Side-chain changes in a minibinder against PhoU

The target is the phosphate-specific transport system accessory protein PhoU from Bacillota.

Target sequence: MRHKFEDQLQELKKKIVEMSVLVEKALEQAMESLKNRDMALAEKVVSDDGLINDSEQDIELLCTHLVATQQPFASDLRNIVASYKIISSLERMGDLSVDIAKVSLRIGPDPLIKPLIDMPKMAEIAIQMMRTAVQAFIYEDIELARSLAETDHKVDHYYKLIFNELNEMMAQDSAISGQAVYLLLATRYIERIGDYCTNIGEEVIYMQLGVRENLNK

Starting binder sequence: MSMSEKIDELAKKVKTKEAKRAARMIREYYEGGDVSLFDAIEAIMEGDDDGELVSLVDLLVDVLKEKSQ

The predicted pose of the binder on its target:
Amino acid sequence: MRHKFEDQLQELKKKIVEMSVLVEKALEQAMESLKNRDMALAEKVVSDDGLINDSEQDIELLCTHLVATQQPFASDLRNIVASYKIISSLERMGDLSVDIAKVSLRIGPDPLIKPLIDMPKMAEIAIQMMRTAVQAFIYEDIELARSLAETDHKVDHYYKLIFNELNEMMAQDSAISGQAVYLLLATRYIERIGDYCTNIGEEVIYMQLGVRENLNK
Amino acid sequence: MSMSEKIDELAKKVKTKEAKRAARMIREYYEGGDVSLFDAIEAIMEGDDDGELVSLVDLLVDVLKEKSQ
């Protein structure tokens, strides 16, 4: 039943793409809620976390079923093992997106101490990194996986910029420090999403070459 | 519950070395020691445990609210 196995392997890849779209939407909506002070949207992001968790469980069951009922060759087994690790990273990014929405709720509906400009740009880069990471896995593209290291440097650069800007603002005006620290927390979560994307890239490289490259340095 | 008690309670709950150090930095900042707000924030953000990170940030925000009253 090689034909059935190949169909199920394609279904596995499709489900991973679908899971990644749920995570992207969670991050997009968490950032929108923060930028626009939309508390109802933030609550929706938190309540929708179950969809990401359900998607992970479905993929895990399919992976387990394929291993238990098929005799996958070494390369197919490596794809299934990588799928377990990739969905774990995607679920962690989903948790971080929900945590950004929770930060939005902690700040509340009051005006932001500044308009968000760099943080949404940083989040857009993290979303593109998610797309790149998943595509690198789907197409087994080592060069695409390696490109995540350079893009992660851009995320790290935005983290440092925002960190320094918010700390300078707090030094000049202590009244805004509570919101500023929460904004730093949200920025930290976006930076960690970028790190999980590079972890996916490392799994793609390991799956193909058997070598662990560090894309997070 | 007093601020000192809140700080002590969290310091007992956190498990990682990073979080315990960050809690000590928050206490020293609160008590007017040699720890700046910047130092306390930097110590908090070095942690990798998300639950401890949120708890330490919430504590620091409570400290900042008290100082502004």
């Amino acid at each position: 039943m090689r034909h059935k196995f190949e169909d199920q392997l394609q279904e596995l890849k499709k489900k991973i793409v679908e899971m990644s779209v749920l995570v992207e939407k969670a991050l997009e909506q968490a950032m929108e809620s923060l930028k626009n002070r939309d508390m109802a949207l933030a609550e929706k992001v938190v309540s929708d976390d179950g969809l990401i968790n359900d998607s992970e469980q479905d993929i895990e069951l399919l992976c387990t079923h394929l291993v238990a009922t098929q005799q996958p060759f070494a390369s197919d087994l490596r794809n299934i093992v990588a799928s377990y690790k990739i969905i774990s990273s995607l679920e962690r990014m989903g948790d971080l997106s929900v945590d950004i929405a929770k930060v939005s709720l902690r700040i509340g509906p009051d005006p932001l101490i500044k308009p968000l400009i760099d943080m949404p740009k940083m989040a857009e880069i993290a979303i593109q990194m998610m797309r790149t990471a998943v595509q690198a896995f789907i197409y087994e593209d080592i060069e695409l996986a390696r490109s995540l290291a350079e893009t992660d440097h851009k995320v790290d650069h935005y983290y440092k910029l925002i960190f320094n800007e918010l700390n300078e603002m707090m030094a000049q005006d202590s009244a805004i420090s509570g919101q500023a620290v929460y904004l730093l927390l949200a920025t930290r979560y976006i930076e960690r999403i970028g790190d999980y994307c590079t972890n996916i890239g490392e799994e793609v490289i390991y799956m193909q070459l058997g070598v662990r490259e560090n894309l997070n340095k | 519950m007093s601020m000192s008690e809140k700080i002590d309670e969290l310091a007992k709950k956190v498990k990682t070395k990073e979080a315990k150090r960050a809690a000590r930095m928050i206490r020293e900042y609160y008590e007017g020691g040699d720890v700046s707000l910047f130092d306390a924030i930097e110590a908090i953000m070095e942690g990798d445990d998300d639950g401890e990170l949120v708890s330490l940030v919430d504590l620091l925000v409570d400290v900042l609210k008290e100082k502004s009253q």

Every structure and every effect on binding described here comes from computation, not from an experiment.

The first design carries F38Y in helix 3 of the binder, where F38 rests against target F163 and N167. The change gives a better predicted binder, which becomes the working design. Y38 keeps both contacts and adds a hydrogen bond to target N164, while binder D50 loses a salt bridge to target R92. The gain may come from adding a polar group without giving up the aromatic ring.

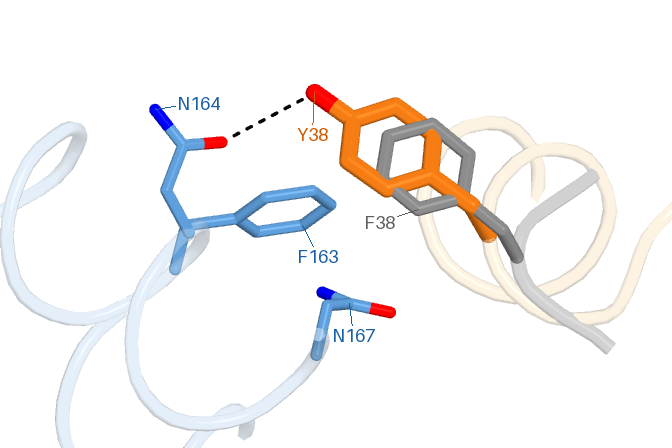
F38Y beside target F163, N164 and N167, with the old side chain in gray, the new one in orange and target residues in blue. Throughout, dashed lines are the polar contacts of just the one model drawn; only those that persist from model to model count as bonds in the text.

L53Q replaces a helix 4 leucine that lies against target L185. Predicted affinity after this change is greatly reduced, and the leucine stays. Q53 forms a hydrogen bond to target R192 but gives up the packing on L185, which suggests that a polar contact is a poor substitute for hydrophobic bulk here.

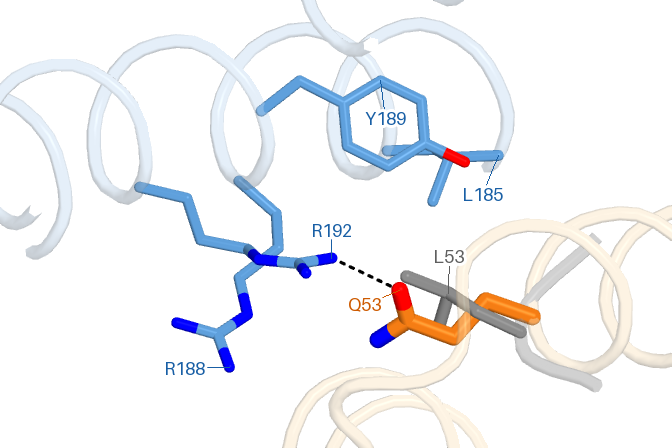
L53Q with target L185, R188, Y189 and R192.

The neighboring binder residue, V54, only grazes target R106, L185 and Y189, and V54A shortens it. The computed outcome for binding is an improvement, and the change is kept. A54 makes the same marginal contacts, so these do not explain the gain. Elsewhere, binder D50 regains its salt bridge to target R92 and binder M45 loses contact with target L185, so the smaller residue may let the binder settle differently.

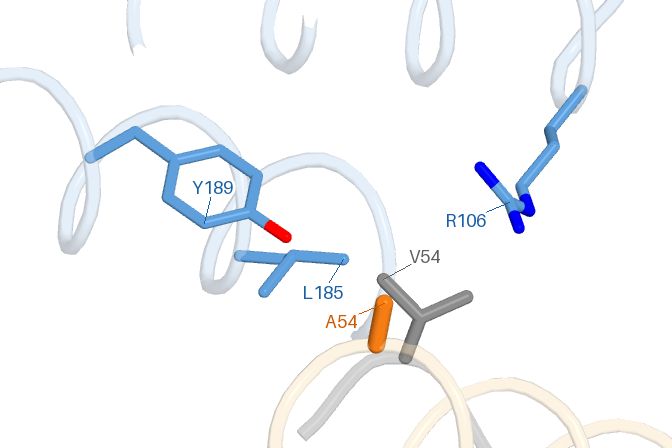
V54A with target R106, L185 and Y189.

D50V removes a helix 4 aspartate that pairs with target R92 and R192 and touches Y189, but also sits near the target's negatively charged D99. The model indicates a probable improvement, and V50 joins the working design. The valine packs against target L96 and Y189. Nonpolar contact and relief from repulsion by D99 plausibly outweigh the lost salt bridges.

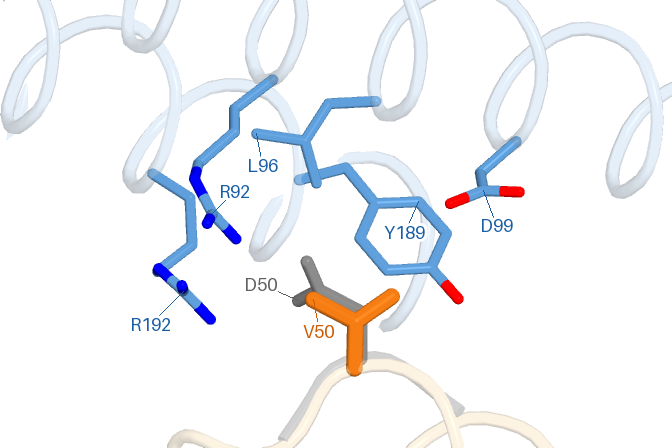
D50V among target R92, L96, D99, Y189 and R192.

V57A trims a helix 4 valine seated against target V181, Y182 and L185. No appreciable change in binding is predicted, and V57 is retained. A57 only brushes V181 and L185, but binder M45 now reaches target L185, which may offset the lost packing.

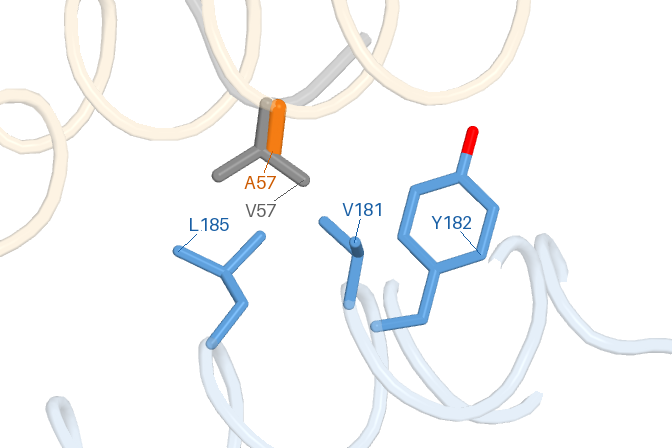
V57A facing target V181, Y182 and L185.

D62A neutralizes a helix 4 residue that has no consistent contact with the target. Modelled affinity is essentially unchanged, and the change is not adopted. A62 also finds no regular partner, so the position probably contributes little to the interface.

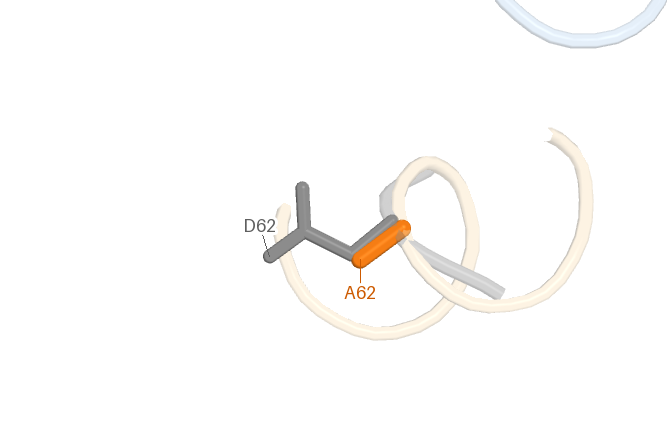
D62A, with no target residue near enough to be drawn.

In helix 3, binder L37 leans on target M170, and L37V shortens this side chain. The predicted outcome is a decline in binding, so L37 remains. V37 holds no lasting contact with the target. Although still hydrophobic, valine apparently lacks the reach to meet the methionine.

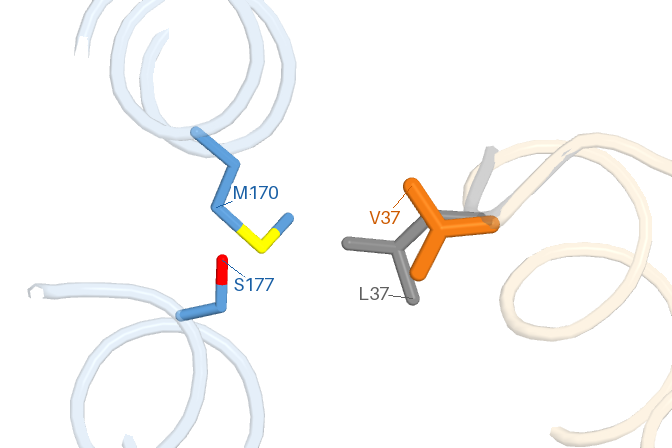
L37V with target M170 and S177.

L53E places a charge at binder position 53, where the leucine of the working design contacts target L185 and R188. A large impairment is predicted, and the change is discarded. E53 forms salt bridges with target R188 and R192, and binder G47 and V50 gain contacts with R192. However, binder D48 loses both its salt bridge to R188 and its backbone hydrogen bond to R192. The glutamate seems to compete for arginines that are already engaged, while sacrificing the same L185 packing that glutamine does.

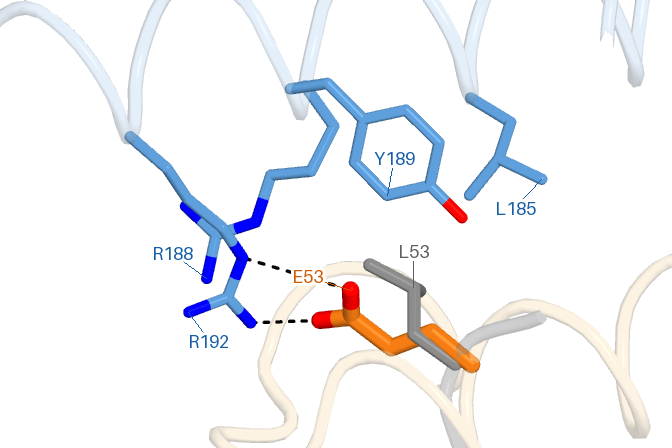
L53E with target L185, R188, Y189 and R192.

The next design combines I41V and L64M. Binder I41, in helix 3, nestles among target F163, M170, V181 and L184, while binder L64, in helix 4, touches target S177. The pair gives a far worse predicted binder, and neither change is kept. V41 retains only F163, M64 contacts both S177 and V181, and binder L53 loses its packing against target L185. An underfilled hydrophobic patch around position 41 is a likely cause, although neither change is tested alone.

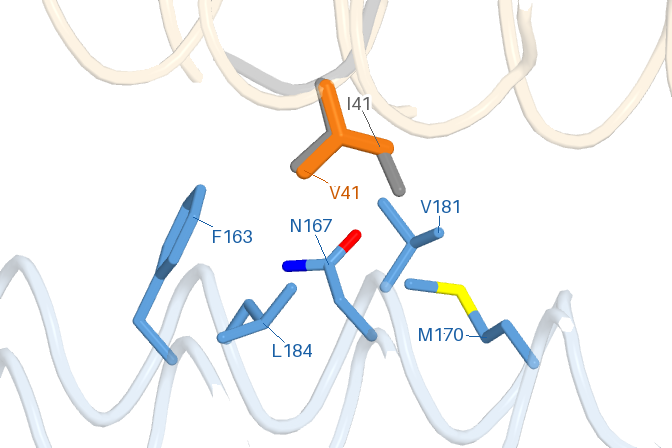
I41V among target F163, N167, M170, V181 and L184.

D48E and A54G are made together. Binder D48, in the loop between helices 3 and 4, has a salt bridge to target R188 and a backbone hydrogen bond to R192, while binder A54 lightly touches target L185 and Y189. Expected affinity is about the same, and the working design stands. E48 keeps the backbone bond and moves its salt bridge to R192, and G54 remains in marginal contact. Exchanging one arginine partner for another may be a roughly even trade.

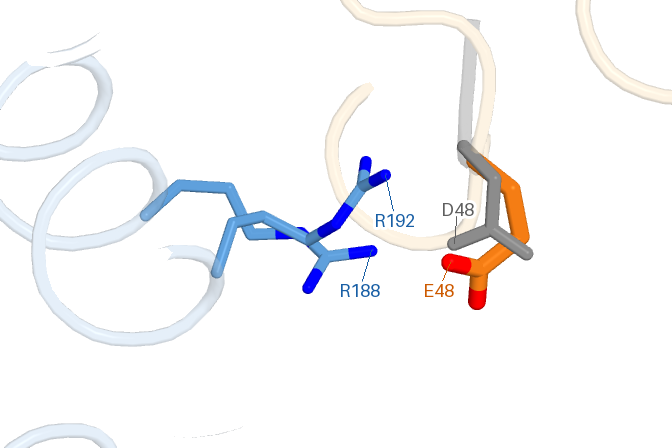
D48E beside target R188 and R192.

L53A cuts back the binder leucine that lies against target L185 and R188. The computed outcome is a steep decline in binding, and L53 is again retained. A53 makes only glancing contact with L185. Because alanine adds no polarity or charge, the simplest explanation shared with glutamine and glutamate is loss of the leucine's hydrophobic packing.

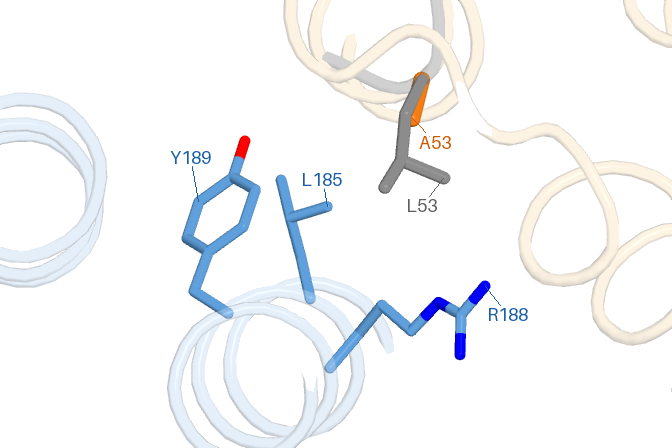
L53A with target L185, R188 and Y189.

D58Y and L60F introduce aromatic rings into helix 4. Binder D58 forms a salt bridge with target R106 and a hydrogen bond with Y182, and binder L60 contacts target V181. By prediction the pair is probably a wash, and it is not carried forward. Y58 packs against R106 and Y182, F60 stays on V181, and binder M45 loses its packing against target R188. Ring contacts may make up for the lost polar bonds, or the two changes may have opposing effects.

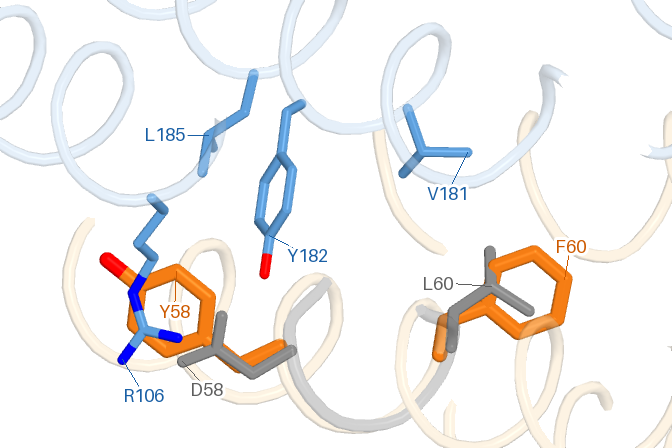
D58Y and L60F with target R106, V181, Y182 and L185.

A54K puts a long, positively charged side chain where the binder's alanine just reaches target L185 and Y189. The result is a worse predicted binder, and A54 stays. K54 lies close to target R106, so repulsion between like charges is a likely cause. Its size may also count against it, given that alanine is favored over valine here.

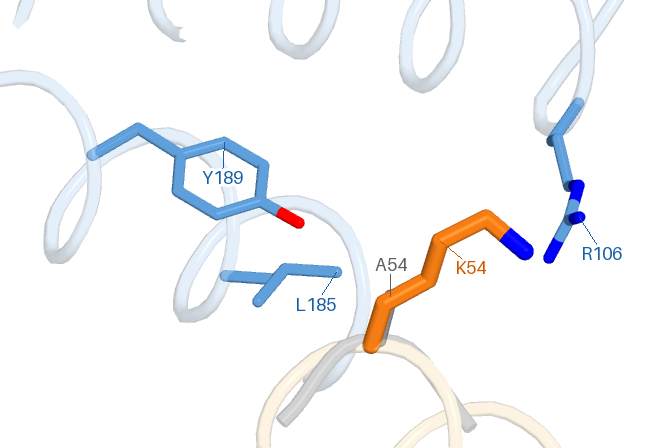
A54K with target R106, L185 and Y189.

E42K reverses the charge of a helix 3 residue that skims target F163, and the accompanying G47V replaces a loop glycine whose backbone hydrogen-bonds to target R188. Predicted affinity after the pair is improved, and both changes enter the working design. K42 still only skims F163, while V47 loses the hydrogen bond and keeps a faint contact with R188. These contacts do not account for the gain, and it cannot be assigned to either change alone.

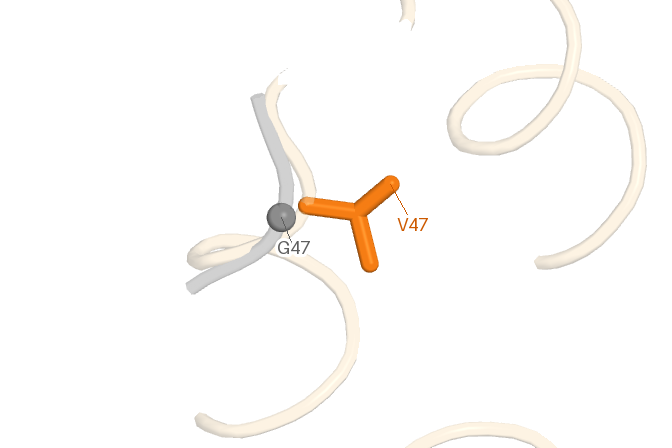
G47V, with no target residue close enough to appear.

V50F enlarges the binder's valine at position 50, which in the working design now rests on target Y189. The modelled outcome for binding is a decline, and V50 is kept. F50 spreads across target R92, L96, R192 and Y196 but no longer packs against Y189. The ring may be too bulky for this arginine-flanked site, so touching more of the target need not mean a better fit.

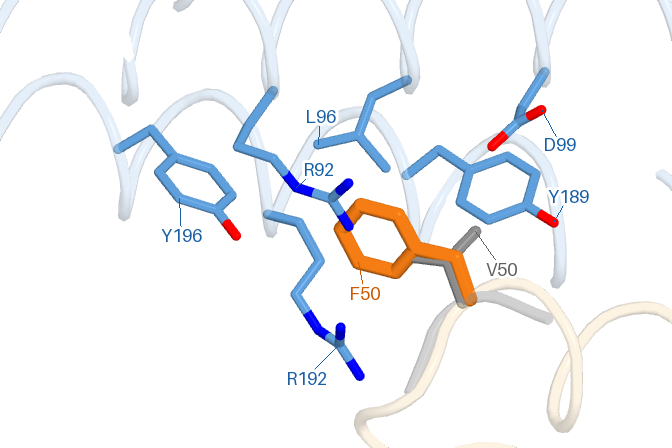
V50F among target R92, L96, D99, Y189, R192 and Y196.

The best design overall carries F38Y, E42K, G47V, D50V and V54A. It is predicted to bind far better than the starting design, and its interface is modelled with confidence.

Final binder sequence: MSMSEKIDELAKKVKTKEAKRAARMIREYYEGGDVSLYDAIKAIMEVDDVGELASLVDLLVDVLKEKSQ

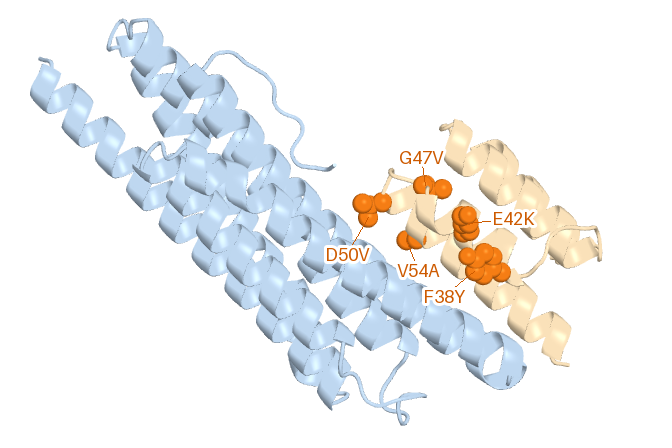
The final complex, with the target in pale blue, the binder in pale orange and the side chains that differ from the start as orange spheres.

Against this target, the predictions favor a largely hydrophobic face built from binder helices 3 and 4. The clearest preference is for leucine at binder position 53, against target L185. In helix 3, they favor leucine at 37 to reach target M170, tyrosine at 38 against target F163 and N167, and probably isoleucine at 41 among target F163, M170 and V181. In helix 4, a compact nonpolar residue suits position 50 beside target Y189, and a small uncharged one suits position 54. Binder M45, V57, L60, V61 and L64 complete the packing, although position 57 tolerates alanine.

Binder D48 and D58 supply salt bridges to target R188 and R106, respectively, and each can be replaced within a paired change at little predicted cost. Binder K42 and V47 are favored together, for reasons that remain unclear. The predictions argue against polar or very small residues at binder position 53, shorter side chains at 37 and probably 41, aspartate or a bulky ring at 50, and a positive charge at 54 next to target R106.